# Antibody mutations against a Listeria YopX domain protein

This site on the YopX protein domain-containing protein from Listeria poses a mixed chemical problem. A cluster of carboxylates, which are costly to bury without polar partners, lies beside an aromatic loop, and an antibody Fv must accommodate both.

Target sequence: MIKYKIADGTTIEGSVDEVLTFLTRMAAITTYSCDDELEIHGQPFKKVQGPARQGDFIVYETAPYGFLTPTIAYLVRSSGVDNGAIILDDDGDEYDTRGDDFNVYRLKGKE

Starting design: VH: EVQLVESGGGLVQPKGSLKLSCAASGFTNTGGSMNWVRQAPGKGLEWVARIVIRGFETVTYYADSVKDRFTISRDDSQSMLYLQMNNLKTEDTAMYYCVRGHFRYWGQGTSVTVSS VL: DIQMTQSPASLSASVGETVTITCRASGNIDKDLAWFQQKQGKSPQLLVYNAHRLEDGVPSRFSGSGSGTQYSLKINSLQPEDFGSYYCQHYSISRWTFGGGTKLEIK

Structure prediction before any mutation:
């Protein structure tokens, strides 16, 4: 088991292979905290209440499903059922979030 | 409408080879996960192989029972999934299912019989 | 690798009864578990994923539960169309494992 600290102070723990896999994916994907405001792809996003809409991002604090990763921002492609959102999961498959616990972030000025 | 159609099954002798195909249609994205799952006559389901695209890499996984004998591959430009099966054994006799969307979408299967 | 032990192997019940099928994992699987129904001569169909989440179009008389190493599928008010085989499956980003199956026969 090894521990590795990334630039924002987050510590990642696992086997060597698990940590290397995570670091490879992180080079293509930025991890996000659950602050009230986030910068996503260079644009200011604000945490909002209510259902997600197309163009929002969602961020999980805990993994609800084996193909979703906490602290990753998932682009909302369309609205889902019952306040859910349609996103692509870690393997590029469609996932309807339904009643999952997640934070919704909307481009500032569009809330 | 989503559709998965397997083909390429048949009768083959032990130590022979066979290549299965699965044609996908109706999916809005081309980069999703794909699997082969098999079922021997009168038996349960057995996962065989998985292929995914993560970032810019194609990643594959195999059940121990088929590792080094079977090769999963895909051609997303033609919406195809393949399973190359080499050094076939009688215990590989099964209905082979193409599965996409992780575990959600299943084809009707193609039958493989390995018999002398 | 995770091993899935499914029970019972076969089960007979009458229309209107409630039945429960169980799966035990050899280690903690964190609710990464799906349930399938397979009717004779047909492909498996997804019933439940995330241990408890009903797939769209599946009747509400089906429910999944469990955590850690022990999981169950419950069918309330059994209907004639519910007979067939049932499988649990542990899934991950890499390897998958199915349970041995349960054949449900209607009396």
């Amino acid at each position: 088991m090894i521990k590795y600290k990334i630039a924002d102070g987050t510590t990642i723990e696992g086997s060597v292979d698990e940590v290397l896999t995570f670091l490879t994916r992180m080079a293509a994907i930025t991890t996000y905290s659950c602050d009230d405001e986030l910068e996503i792809h260079g644009q200011p996003f604000k945490k909002v209440q209510g259902p997600a809409r197309q163009g929002d991002f969602i961020v999980y604090e805990t993994a609800p499903y084996g193909f979703l990763t906490p602290t990753i921002a998932y682009l909302v492609r369309s609205s889902g059922v019952d306040n859910g959102a349609i996103i692509l999961d870690d393997d590029g498959d469609e996932y309807d979030t339904r009643g999952d616990d997640f934070n919704v972030y909307r481009l500032k000025g569009k809330e | 409408e989503v559709q998965l159609v397997e083909s390429g099954g048949g009768l083959v002798q032990p130590k022979g080879s066979l290549k299965l195909s699965c044609a996908a249609s109706g999916f809005t994205n081309t980069g999703g996960s794909m699997n082969w799952v098999r079922q021997a006559p009168g038996k349960g389901l057995e996962w065989v192989a998985r292929i995914v695209i993560r970032g810019f890499e194609t990643v594959t996984y195999y059940a121990d029972s088929v590792k080094d004998r079977f090769t999963i591959s895909r051609d997303d430009s033609q919406s195809m999934l393949y399973l190359q099966m080499n050094n076939l054994k009688t215990e590989d006799t099964a209905m082979y299912y193409c599965v996409r969307g992780h575990f959600r979408y299943w084809g009707q299967g193609t039958s493989v019989t390995v018999s002398s | 690798d995770i091993q899935m032990t499914q029970s019972p192997a076969s089960l007979s019940a009458s229309v209107g009864e409630t039945v429960t099928i169980t799966c035990r994992a050899s280690g903690n699987i964190d609710k990464d578990l799906a349930w399938f129904q397979q009717k004779q001569g047909k492909s498996p169909q997804l019933l439940v994923y995330n241990a408890h989440r009903l797939e769209d179009g599946v009747p509400s008389r089906f429910s999944g539960s469990g955590s850690g190493t022990q999981y169950s599928l419950k069918i309330n008010s059994l209907q004639p169309e519910d007979f067939g085989s049932y499988y649990c499956q542990h899934y991950s980003i890499s390897r998958w494992t199915f349970g041995g199956g349960t054949k449900l026969e209607i009396k």

All structures and binding outcomes here come from computation, not measurement. Numbering is sequential along each chain, and residues without a heavy-chain or light-chain label belong to the target.

## The acidic cluster and the aromatic loop

The first mutant combines heavy-chain G31V, G32R and R54K. Both glycines graze the target around Asp91, with which the arginine forms a salt bridge. Predicted binding after these mutations is greatly reduced. No reliable complex emerges; larger side chains may not fit at the glycine positions, although no mutation is isolated.

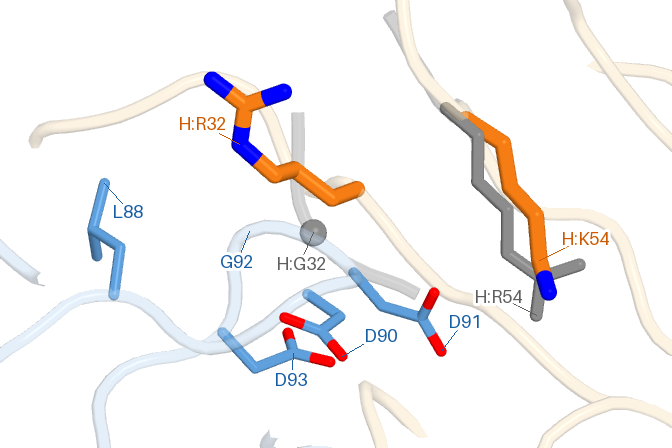
Heavy-chain G32R and R54K overlaid on the earlier pose near Asp91, Gly92 and Asp93, with old side chains gray, new ones orange and target residues blue. Each close-up shows one of several predicted models, with close polar atoms joined by dashes; the text goes by what most predictions agree on, which may be fewer bonds.

The next joins heavy-chain H102Y to light-chain Y91L and I93W. The histidine hydrogen-bonds to Asp89 and Asp93, the tyrosine rests against Tyr65 and Phe67, and the isoleucine meets Phe67. Binding is predicted to be far worse than that of the best design so far, still the starting Fv. The model cannot place this mutant, perhaps because its acidic and aromatic contacts are disturbed together.

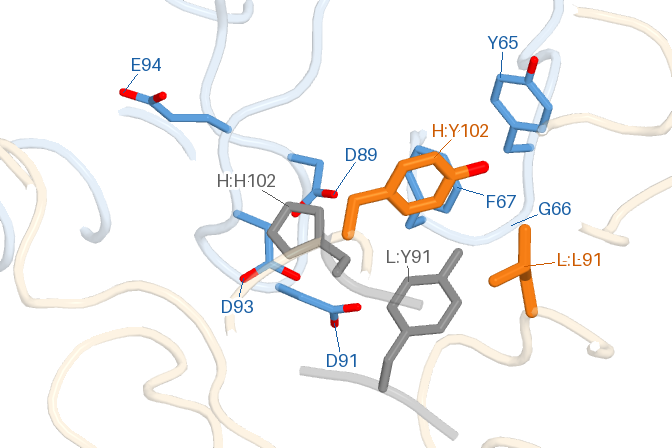
Heavy-chain H102Y and light-chain Y91L with Tyr65, Phe67, Asp89 and Asp93.

Heavy-chain H102Y recurs with heavy-chain V52K and light-chain N50W. The valine lies against Asp91, while the asparagine touches Tyr65 and hydrogen-bonds to the Pro64 backbone. Against the best design so far, this mutant ranks far lower for predicted binding. Its position is uncertain, and three enlarged side chains may crowd the interface.

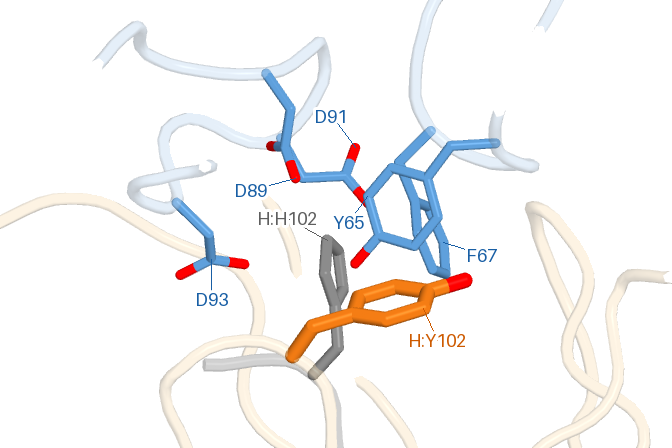
Heavy-chain H102Y overlaid on the earlier pose near Phe67, Asp89 and Asp93.

Light-chain Y91T alone replaces the ring that contacts Tyr65 and Phe67. Predicted binding falls sharply. No dependable pose remains, suggesting that the aromatic loop needs a broad surface that threonine cannot supply.

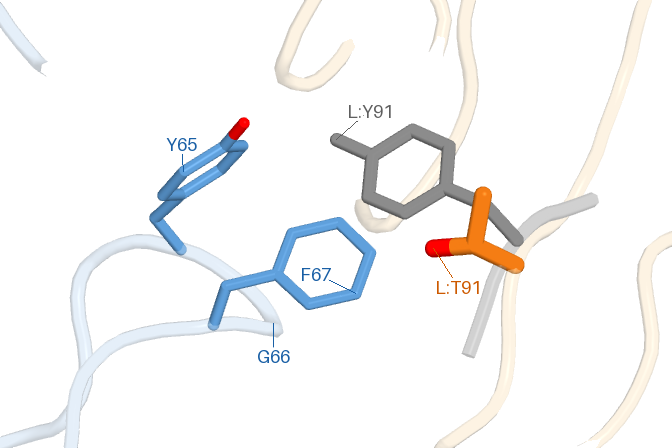
Light-chain Y91T overlaid on the earlier pose beside Tyr65 and Phe67.

Heavy-chain G32K, V52R and H102V replace the glycine skirting Asp91 to Asp93, the valine against Asp91 and the histidine bonded to Asp89 and Asp93. Binding is expected to be much weaker than for the best design so far. The complex is again unresolved. Added positive charge apparently cannot offset the added bulk or the missing histidine.

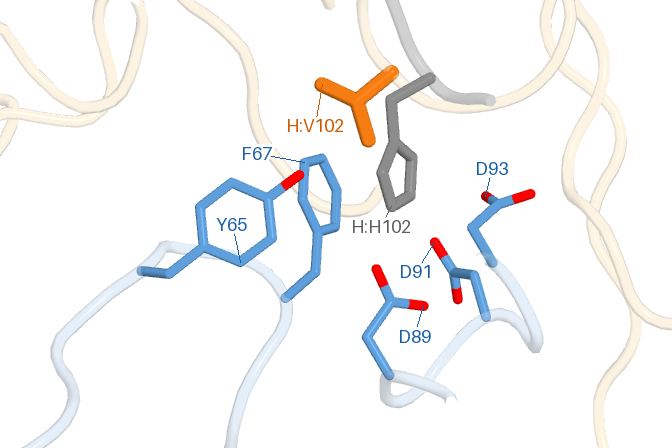
Heavy-chain H102V overlaid on the earlier pose near Asp89, Asp91 and Asp93.

## Around the rim of the site

Heavy-chain N29V accompanies light-chain R53K and I93T. The asparagine hydrogen-bonds to the Gly92 backbone, the arginine pairs with Asp100 while lying against the like-charged Arg98, and the isoleucine contacts Phe67. This mutant ranks below the best design so far for predicted binding. The valine meets Leu88 and Glu94, and the lysine keeps the salt bridge while bonding to Tyr95 and the Arg98 backbone. However, the threonine leaves Phe67 and heavy-chain His102 loses Asp93, which may outweigh those gains.

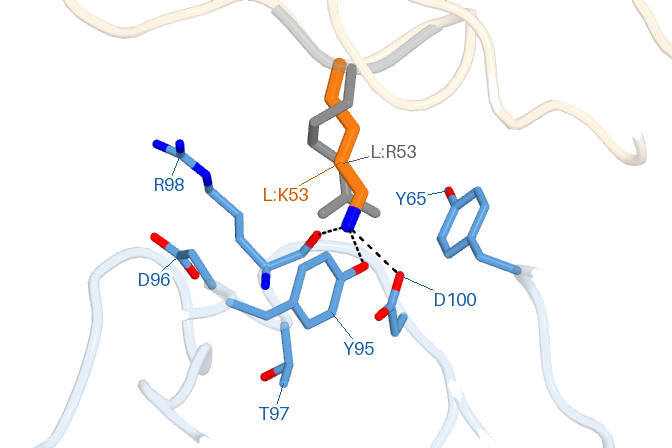
Light-chain R53K near Tyr95, Arg98 and Asp100, with the old binder overlaid on the new pose.

Heavy-chain G31S and G101S come with light-chain I93V. The glycines brush Asp91 and Asp93, respectively, and the isoleucine lies against Phe67. Predicted binding improves, and all three mutations are carried forward. The serines remain marginal contacts and the valine still meets Phe67, so the contacts do not explain the gain. Serine may restrain the loops, but no mutation can be credited individually.

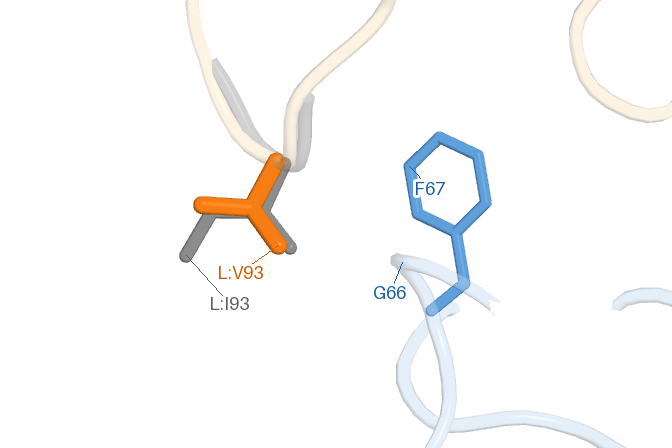
Light-chain I93V beside Gly66 and Phe67, with the old binder overlaid on the new pose.

Light-chain N50I replaces the CDR-L2 asparagine that bonds to the Pro64 backbone and touches Tyr65. Binding is predicted to be better than that of the best design so far, and the mutation is kept. Isoleucine gives up the hydrogen bond but stays against Tyr65, whose ring probably favors a compact nonpolar neighbor.

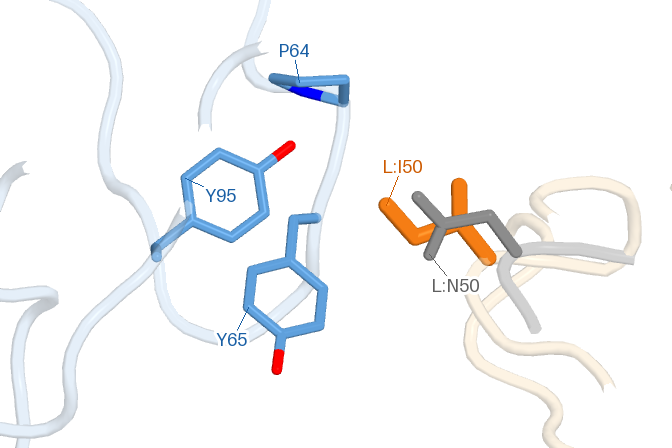
Light-chain N50I with Pro64, Tyr65 and Tyr95.

## Around Asp91 and Asp93

Heavy-chain S33H replaces a CDR-H1 serine that hydrogen-bonds to Asp93 through both backbone and side chain. Compared with the best design so far, the mutant ranks far lower for predicted binding. It has no trustworthy pose, probably because an imidazole cannot fit where the small hydroxyl meets the carboxylate.

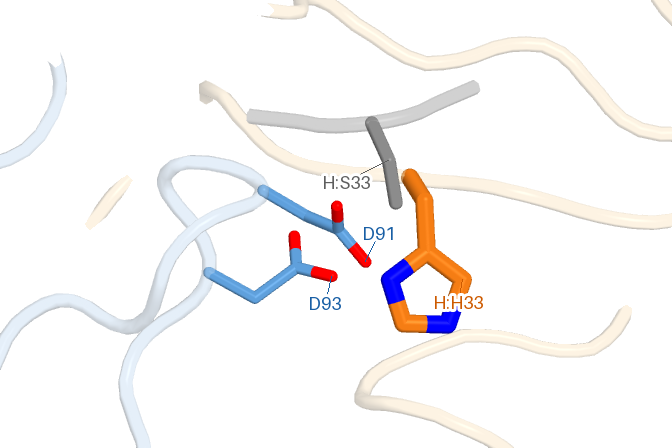
Heavy-chain S33H with Asp91 and Asp93.

Heavy-chain F56L is combined with light-chain S92K and W96R. The phenylalanine grazes Phe22, and both light-chain residues skim Phe67. Predicted binding drops steeply. The leucine settles against Phe22, the lysine finds no steady partner and the arginine pairs with Asp91. Meanwhile, heavy-chain His102 loses its Asp91 contact and Asp93 hydrogen bond, and heavy-chain Phe103 leaves Tyr65. The new salt bridge seems to come at the expense of the CDR-H3 fit.

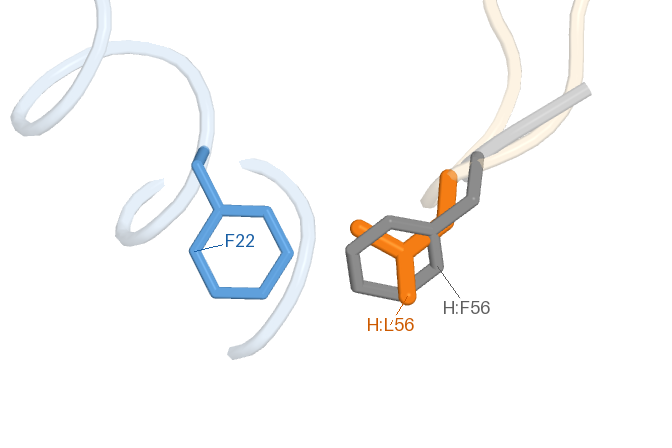
Heavy-chain F56L beside Phe22.

Heavy-chain R54S alters the CDR-H2 arginine paired with Asp91. Binding is predicted to be worse than that of the best design so far. Serine makes no lasting contact, and although heavy-chain Arg50 now touches Phe67, this apparently does not replace the salt bridge.

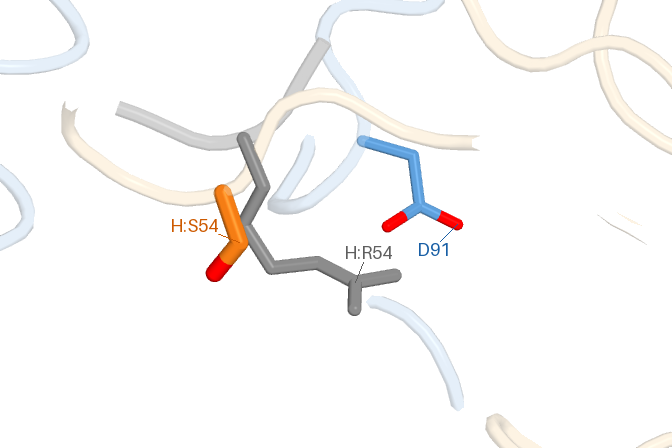
Heavy-chain R54S beside Asp91.

Heavy-chain S101E accompanies light-chain Y91I and V93E. The serine lightly touches Asp93, the tyrosine contacts Tyr65 and Phe67, and the valine meets Phe67. This mutant ranks below the best design so far for computed binding. The heavy-chain glutamate bonds to the Glu94 backbone but sits near the negative charges of Asp93 and Glu94. The light-chain isoleucine only grazes Phe67, and the light-chain glutamate has no stable contact. Repulsion and lost aromatic packing plausibly outweigh a new salt bridge from heavy-chain Arg50 to Asp93.

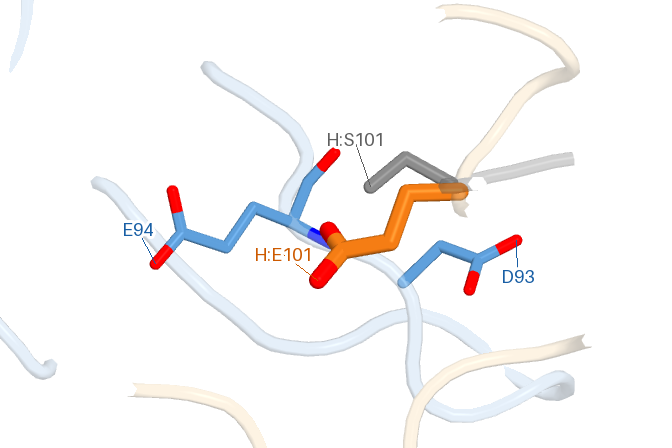
Heavy-chain S101E with Asp93 and Glu94.

## The Tyr65 side and the Phe22 helix

Heavy-chain F103V joins light-chain Y91R and S92V. Both original rings contact Tyr65, the tyrosine also meets Phe67, and the serine brushes Phe67. Predicted binding is greatly reduced. The arginine reaches Phe67, but neither valine engages the target, and light-chain hydrogen bonds to Gly66 and Arg98 disappear. Stripping two rings from Tyr65 probably loosens this side of the interface.

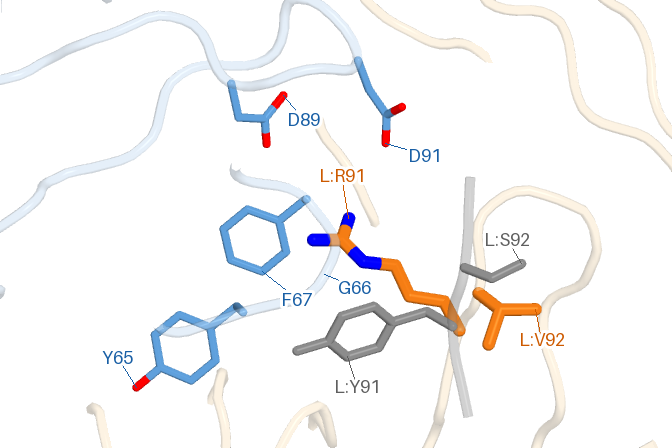
Light-chain Y91R and S92V near Tyr65, Gly66 and Phe67.

Heavy-chain F56W comes with light-chain Y49E and R53S. The phenylalanine grazes Phe22, and the framework tyrosine now only skirts Tyr65, Tyr95 and Arg98. The arginine touches Arg98, bonds to Tyr95 and pairs with Asp100. Binding is expected to be far worse than that of the best design so far. Tryptophan lies against Phe22, but both new light-chain residues lose touch with the target, and heavy-chain Phe103 leaves Tyr65. The lost light-chain contacts are the likelier cause.

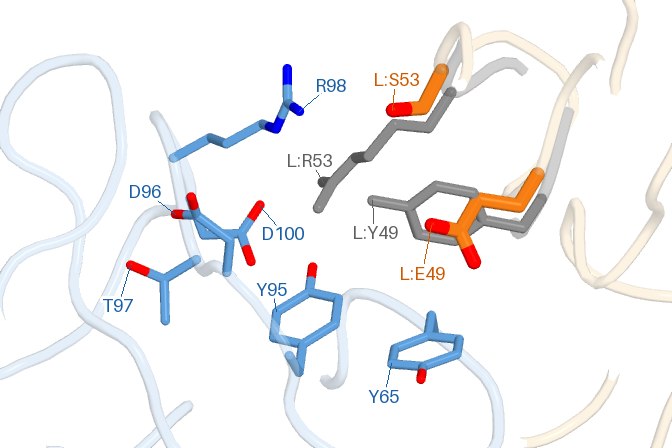
Light-chain R53S and Y49E near Tyr65, Tyr95, Arg98 and Asp100.

Heavy-chain F56L alone changes the ring at the edge of Phe22. The mutant ranks about equally with the best design so far for predicted binding and is not kept. Leucine makes firmer contact with Phe22, to little apparent benefit. This suggests that light-chain S92K, W96R or both caused the earlier loss in combination with it.

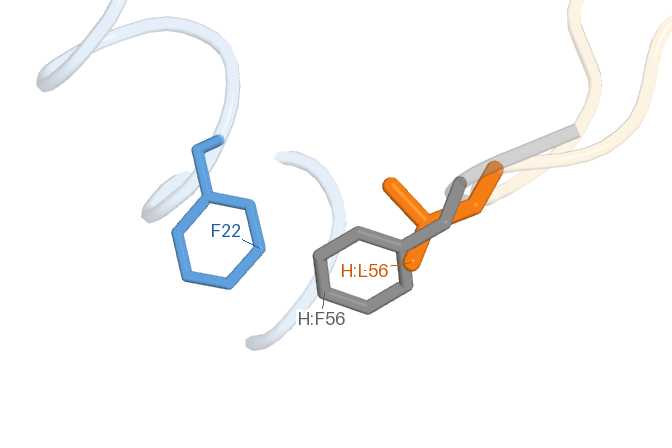
Heavy-chain F56L, as a single mutation, beside Phe22.

Heavy-chain F56L is then combined with light-chain Y91T and V93T, replacing the ring near Phe22, the ring against Tyr65 and Phe67, and the valine against Phe67. Predicted binding falls markedly. The leucine shifts to Ile29, neither threonine holds a contact, and light-chain Arg53 loses its Asp100 salt bridge. Given its effect alone, light-chain Y91T is probably the main cause.

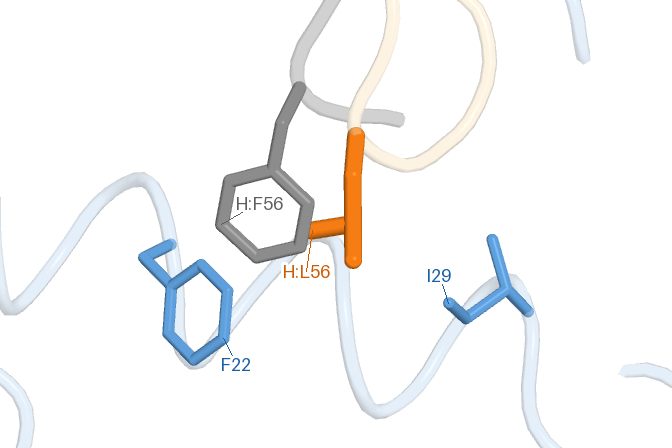
Heavy-chain F56L with Phe22 and Ile29.

## The whole interface

The best design overall carries heavy-chain G31S and G101S with light-chain N50I and I93V. It is predicted to bind far better than the starting design, with moderate confidence in the modelled interface. In this model, heavy-chain Asn29 also bonds to Thr21, and heavy-chain Ser31 and Ile53 reach Arg25.

Final design: VH: EVQLVESGGGLVQPKGSLKLSCAASGFTNTSGSMNWVRQAPGKGLEWVARIVIRGFETVTYYADSVKDRFTISRDDSQSMLYLQMNNLKTEDTAMYYCVRSHFRYWGQGTSVTVSS VL: DIQMTQSPASLSASVGETVTITCRASGNIDKDLAWFQQKQGKSPQLLVYIAHRLEDGVPSRFSGSGSGTQYSLKINSLQPEDFGSYYCQHYSVSRWTFGGGTKLEIK

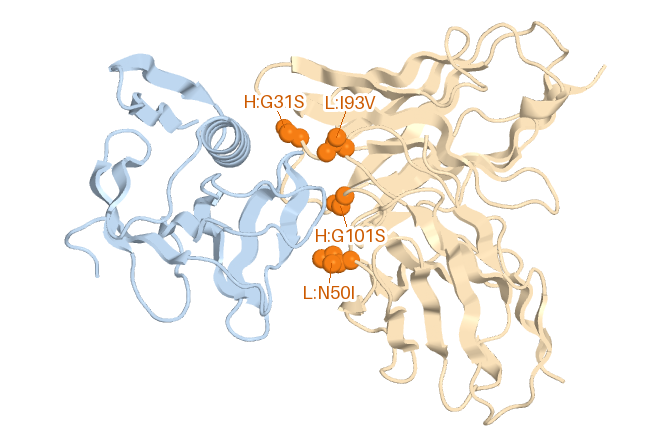
The final complex, with the target pale blue, the binder pale orange and side chains that differ from the start as orange spheres.

At the acidic cluster, the predictions favor well-fitted hydrogen-bond donors and salt bridges: a small serine at heavy-chain 33 for Asp93, and arginine at heavy-chain 54, alongside heavy-chain Arg50, for Asp91. Heavy-chain His102, spanning Asp89 and Asp93, also appears important, although it is never mutated alone.

At Tyr65 and Phe67, they favor aromatic rings at light-chain 91 and, less certainly, heavy-chain 103, flanked by compact hydrophobic side chains at light-chain 50 and 93. A long basic residue at light-chain 53 suits Asp100, while heavy-chain 56 accepts phenylalanine or leucine.

The predictions disfavor removing the light-chain Tyr91 ring or adding bulk at heavy-chain 33. Combined mutants also caution against large residues at heavy-chain 32 and 52, polar residues at light-chain 93, acids beside Asp93, and extra positive charges that disturb existing contacts.